User: How does this 66-residue minibinder sit on its target, a cupin domain-containing protein?

Target: MTDRVIKIESFDPAEFAEELAAAPANHDVGTRLWFTNDRIRVWEIRLQPGERAPFHAHTRNYFWTVVAGGTARHRTPDGSVTTSEYAVGDTKYTENSPANPALHDLENVGDAEIRFVTVELLDPAG

Starting design: SEILRRLKVEREAAWAEAREKLTPEQLANLRRHAGDEIRALGAEGDEEKSVRITIRVIRAYLAAGP

Computed backbone of the complex, before any changes:
Amino acid sequence: MTDRVIKIESFDPAEFAEELAAAPANHDVGTRLWFTNDRIRVWEIRLQPGERAPFHAHTRNYFWTVVAGGTARHRTPDGSVTTSEYAVGDTKYTENSPANPALHDLENVGDAEIRFVTVELLDPAG
Amino acid sequence: SEILRRLKVEREAAWAEAREKLTPEQLANLRRHAGDEIRALGAEGDEEKSVRITIRVIRAYLAAGP
């Protein structure tokens, strides 16, 4: 299975008030854009220990695959924070749209670099 | 109450989604996480609060990942 959630807890969204206000316009769903055409955008997510990708908005269907494993946290605007372990090859597909986006951050809380490849699918419905 | 009844419907819909998407082992882990968060927030014995926490935990579990 593609995610191993080891802890779910809460946080105060006011801690990230400015970033959350900006997050719907932040479409950088990775740390580096590798490739794009009319059909896909391919991103790397590469985080050293303690590094964090700020809150961003997923407005497209996408999947991610782990290429360097580790432990990471992600927060959602509803006040949830989830800690998960990631193993190489873990993969998850998620559906989103501009009208129904998913917002979250990602923080490397392990002691080694964590890396994902994230692929956005740009095929609009209709 | 009407609010609690609506929340219980929402909770059952969230569990139905979890059953569709998760393995039995993952579902057992999710039930444990929901119980753990209810205890962490001191919500034992508060049915409305416990139902709200359960819904949030299910959604957070299903949304996990970058």

Model: All structures and binding effects discussed here are computed, not measured. The binder's second and third helices lie against a target strand, with His33, Val57 and Tyr61 covering the target's Val5, Ile6 and Ile8. Binder Arg56 reaches target Asp78 and Ser80, while the terminal Pro66 nestles among hydrophobic target residues, including Trp64, Leu106 and Phe116.

User: What does p.Leu62Phe + p.Pro66Arg do?

Model: Leu62 hydrogen-bonds through its backbone to target Lys92, and Pro66 occupies that hydrophobic pocket. The pair is predicted to weaken binding greatly, leaving no reliable placement. Burying a charge in the pocket may be costly, though neither change is tested alone.

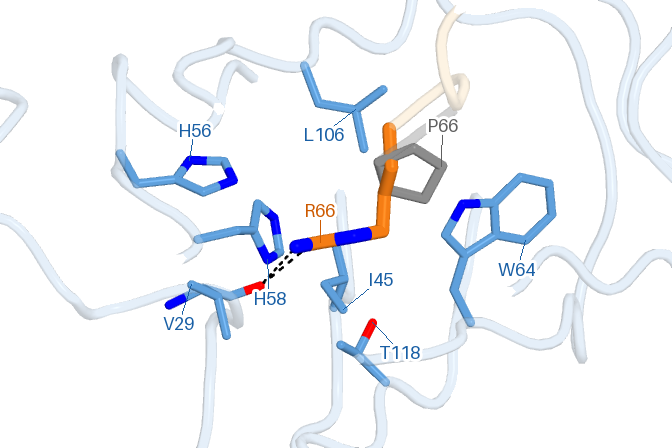
The p.Pro66Arg change near target Ile45, Trp64 and Leu106, with the old side chain gray, the new one orange and target residues blue. Only one of the repeated predictions is pictured each time, with dashes for its possible hydrogen bonds; the description keeps to bonds found in a majority of the models.

User: And p.Ala63Gly?

Model: Ala63, in the third helix, only grazes target His74 and Lys92. This candidate is a much poorer predicted binder. Gly63 gains a backbone hydrogen bond to target His74, but Pro66 loses contact with target Leu106. Glycine's flexibility may loosen the helix end that positions the tail.

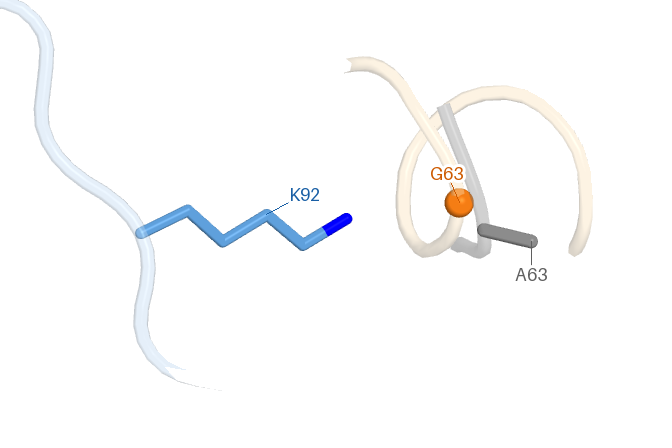
The p.Ala63Gly change beside target Lys92.

User: What about p.His33Leu?

Model: His33, in the second helix, rests against target Val5, Ile6 and Ile8 and hydrogen-bonds to the Val5 backbone. Leucine is expected to reduce affinity sharply. No convincing complex emerges, suggesting that hydrophobicity alone is not enough here.

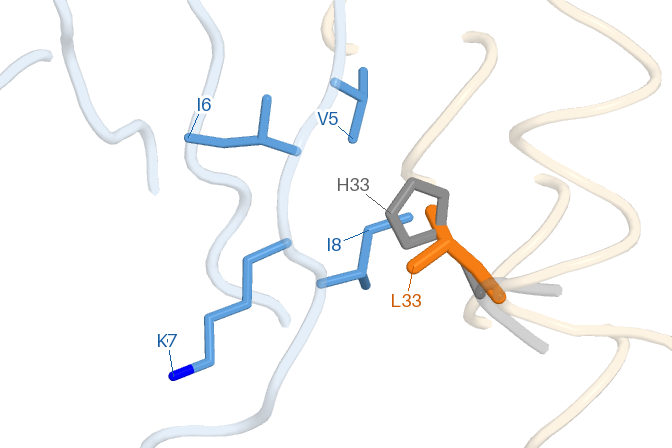
The p.His33Leu change, overlaid on the earlier pose, with target Val5, Ile6 and Ile8.

User: How does p.Leu41Arg fare?

Model: Leu41, in the second helix, lightly brushes target Ser10. The change is expected to hurt. Arginine forms a hydrogen bond to that serine, which may not repay the cost of restraining a long, charged side chain.

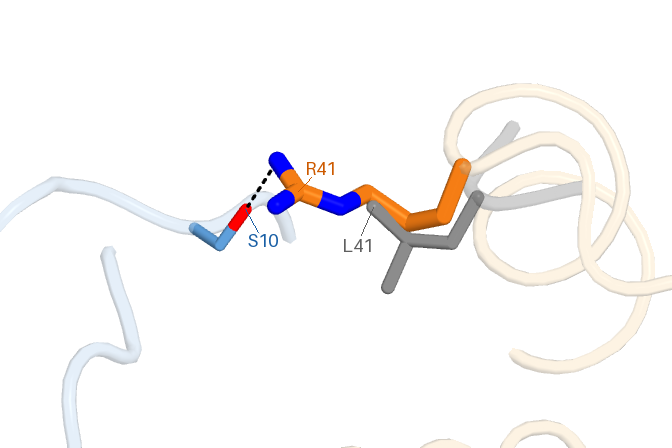
The p.Leu41Arg change beside target Ser10.

User: What happens with p.His33Tyr?

Model: This replaces the histidine lying across target Val5, Ile6 and Ile8. It is predicted to strengthen binding, and the candidate becomes the best design so far. Tyrosine keeps those contacts and the hydrogen bond to the target backbone. Its broad ring probably covers the patch better than histidine or branched leucine.

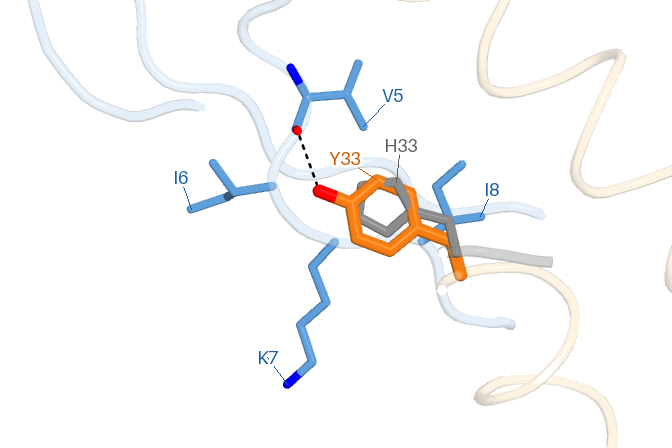
The p.His33Tyr change against target Val5, Ile6 and Ile8.

User: Building on Tyr33, what about p.Gly65Arg + p.Pro66Arg?

Model: Gly65 skims target Trp64, His74, Tyr86 and His104, while Pro66 fills the pocket and bonds through its backbone to target Tyr62. This candidate is predicted to bind far more weakly. Its placement is uncertain, plausibly because two bulky cations suit this largely hydrophobic site poorly.

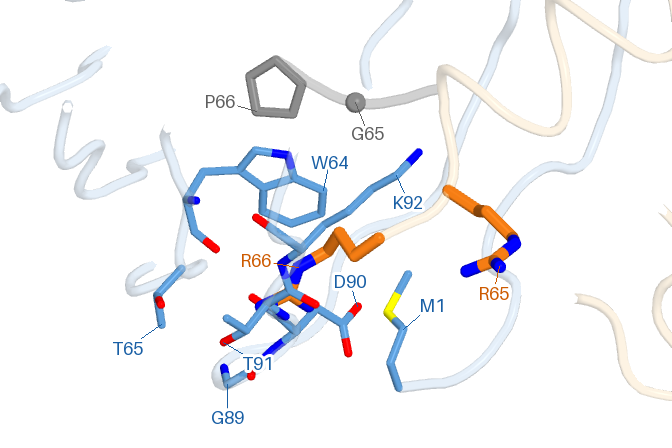
The p.Gly65Arg + p.Pro66Arg changes, overlaid on the earlier pose, near target Trp64, Asp90 and Lys92.

User: And p.Ala28Glu + p.Ala64Thr?

Model: Ala28, in the second helix, has no lasting target contact; Ala64, in the tail, bonds through its backbone to target Lys92. Together the changes are expected to reduce affinity. Thr64 keeps that bond and touches target Val5, and new hydrogen bonds reach target Ile6 and His104. However, Pro66 loses target Tyr86 and Leu106, and Arg56 loses a bond to target Glu9. The tail may shift, but neither change can be singled out.

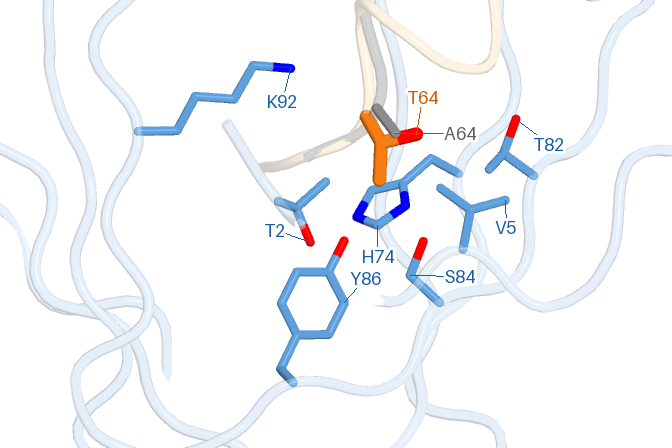
The p.Ala64Thr change near target Val5, His74 and Lys92.

User: What does p.Leu62Trp + p.Gly65Leu give?

Model: The Leu62 backbone holds target Lys92, and Gly65 sits at the pocket's edge. The pair is expected to hurt badly. Trp62 hardly reaches that lysine, which now bonds to the Leu65 backbone instead of Ala64. Despite added contacts with target Ile8 and Ser10, Pro66 loses target Tyr62 and Trp64, so the extra bulk seems to displace the tail.

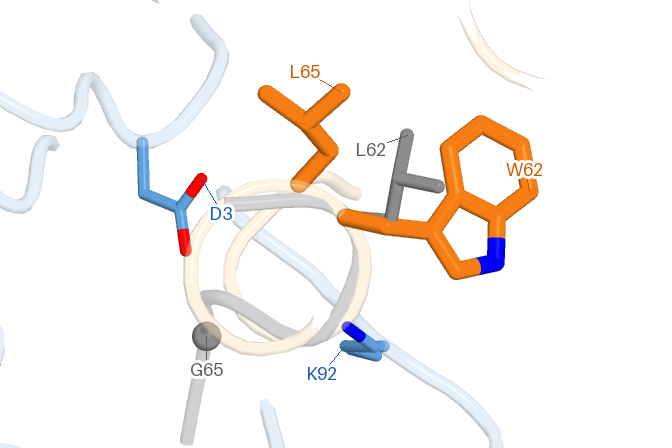
The p.Leu62Trp + p.Gly65Leu changes near target Asp3 and Lys92, with the old binder overlaid on the new pose.

User: How does p.Leu41Arg behave with Tyr33 present?

Model: Leu41 still makes only glancing contact with target Ser10. Here arginine is predicted to weaken binding greatly, and no dependable arrangement appears. That faint contact does not explain so large an effect.

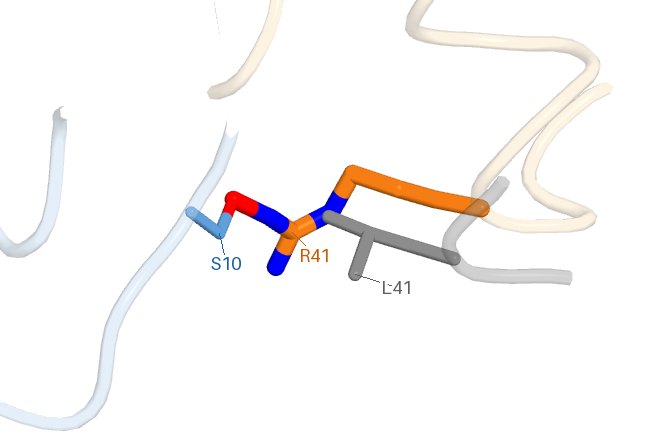
The p.Leu41Arg change next to target Ser10.

User: And the opposite charge, p.Leu41Glu?

Model: Replacing the same leucine near target Ser10 gives a much poorer predicted binder, again without a trustworthy placement. Since both charges fare poorly, leucine's nonpolar character may matter, perhaps within the binder itself.

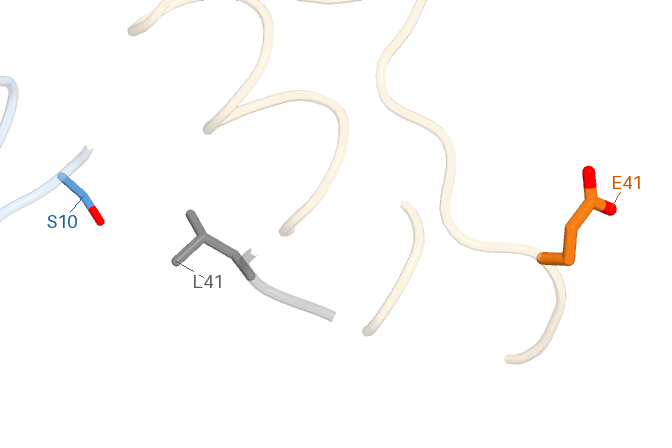
The p.Leu41Glu change, overlaid on the earlier pose, beside target Ser10.

User: What about p.Arg56Gln?

Model: Arg56, in the third helix, lies against target Asp78 and hydrogen-bonds to target Ser80 and the Glu9 backbone. Glutamine is expected to reduce affinity. It retains the first two contacts but bonds to the backbone of target Asp78 instead of Glu9, while Ala63 gains a bond to target His74. Losing reach and a positive charge near the aspartate may be the cost.

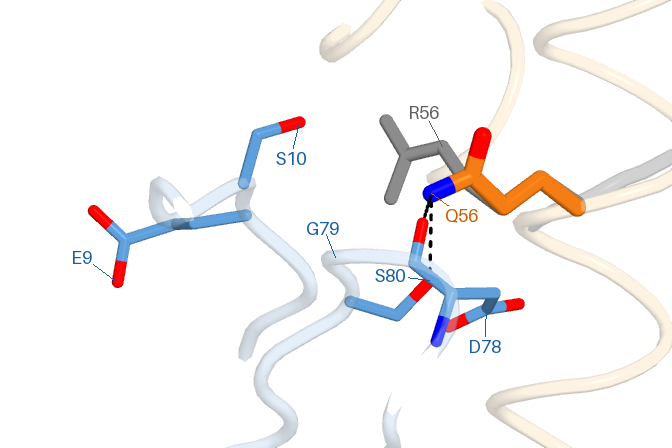
The p.Arg56Gln change among target Glu9, Asp78 and Ser80.

User: How does p.Ile3Val + p.Tyr33Phe compare?

Model: Ile3, in the first helix, makes no persistent target contact; Tyr33 covers the hydrophobic strand and bonds to the target's Val5 backbone. This candidate is predicted to bind more tightly and becomes the best design so far. Val3 stays off the interface, and Phe33 keeps the packing without the hydrogen bond. The ring therefore seems more important than the bond, although either change could supply the gain.

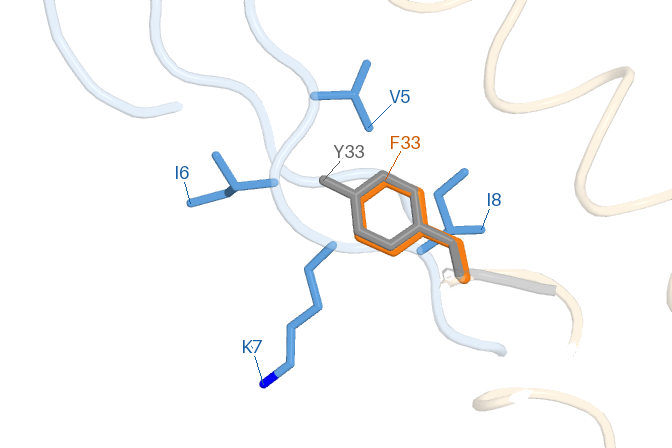
The p.Tyr33Phe change against target Val5, Ile6 and Ile8.

User: From that design, what does p.Arg56Met do?

Model: Here Arg56 contacts target Asp78 and hydrogen-bonds to target Ser80. Methionine is expected to hurt severely. It merely rests against the serine. Lacking both arginine's charge and glutamine's hydrogen-bonding amide, it probably offers this polar patch little.

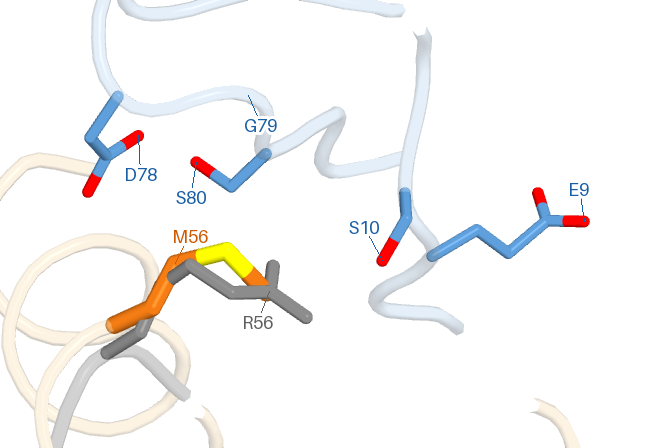
The p.Arg56Met change near target Asp78 and Ser80.

User: And p.Ala64Ser?

Model: Ala64 holds target Lys92 through its backbone alone. Serine is expected to enhance affinity, making this the best design so far. It keeps that bond and adds side-chain hydrogen bonds to target Asp3 and Lys92. A small hydroxyl group apparently reaches these partners without crowding the tail.

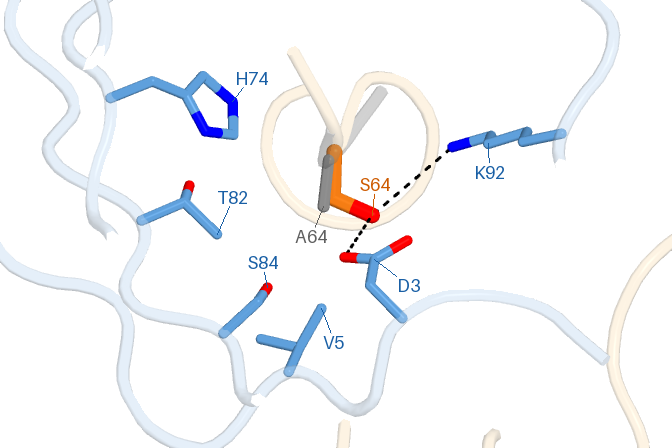
The p.Ala64Ser change near target Asp3 and Lys92.

User: With Ser64 kept, what about p.Tyr61Phe?

Model: Tyr61, in the third helix, leans on target Val5 and Ile8. Predicted binding is essentially unchanged, so tyrosine stays. Phenylalanine makes the same contacts, and Phe33 picks up target Lys7. The hydroxyl appears dispensable.

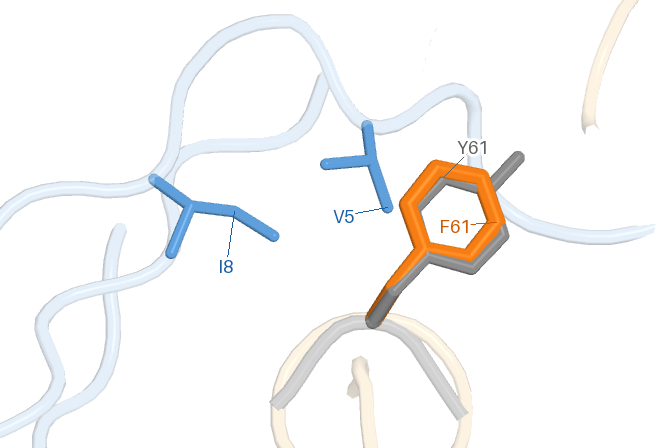
The p.Tyr61Phe change against target Val5 and Ile8.

User: What happens with p.Leu62Val?

Model: Leu62, near the end of the third helix, bonds to target Lys92 through its backbone. Valine is predicted to weaken binding substantially, with no well-defined complex. A backbone contact does not explain this, but valine's beta-branching may destabilize the helix.

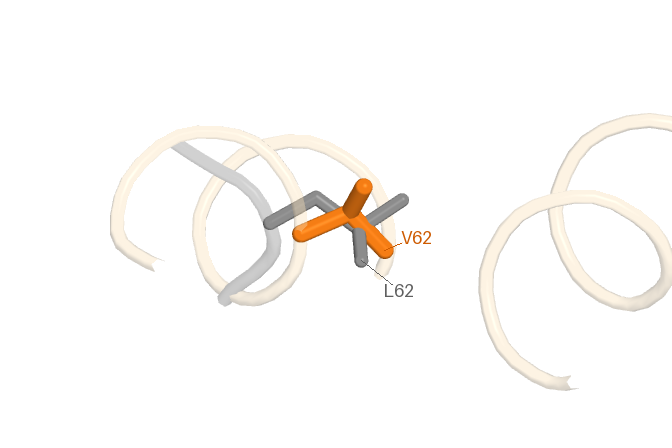
The p.Leu62Val change, overlaid on the earlier pose, with no target residue near enough to draw.

User: Which design comes out best overall?

Model: The one carrying p.Ile3Val + p.His33Phe + p.Ala64Ser is predicted to bind far more tightly than the start, with a confidently modelled interface.

Final design: SEVLRRLKVEREAAWAEAREKLTPEQLANLRRFAGDEIRALGAEGDEEKSVRITIRVIRAYLASGP

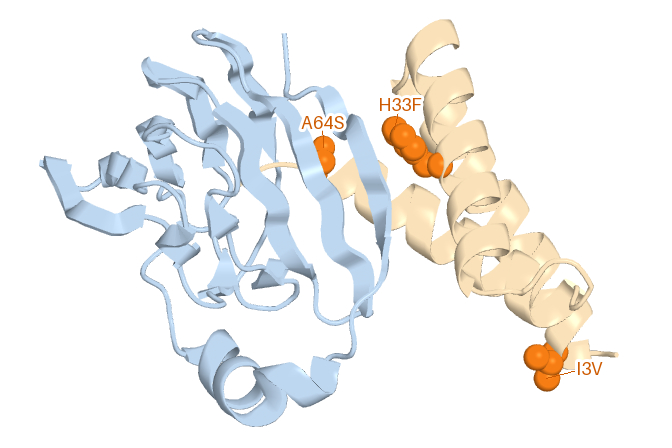
The final complex, with the target pale blue, the binder pale orange and side chains that differ from the start as orange spheres.

User: What does this target want from a binder?

Model: The predictions favor a hydrophobic face over target Val5, Ile6 and Ile8, with phenylalanine or tyrosine at binder positions 33 and 61, supported by Val57 and Ala60. Polar contacts flank it: binder Glu37 meets target Glu9 and Ser10, and arginine is preferred at position 56, beside target Asp78 and Ser80. They also favor a compact tail, with Ser64 bonding to target Asp3 and Lys92, and Gly65 leading Pro66 into the hydrophobic pocket.

They disfavor leucine at binder position 33, charge at 41, glutamine or methionine at 56, valine at 62 and glycine at 63. Bulky replacements at 62, 65 and 66 also look unfavorable, though that evidence comes only from paired changes.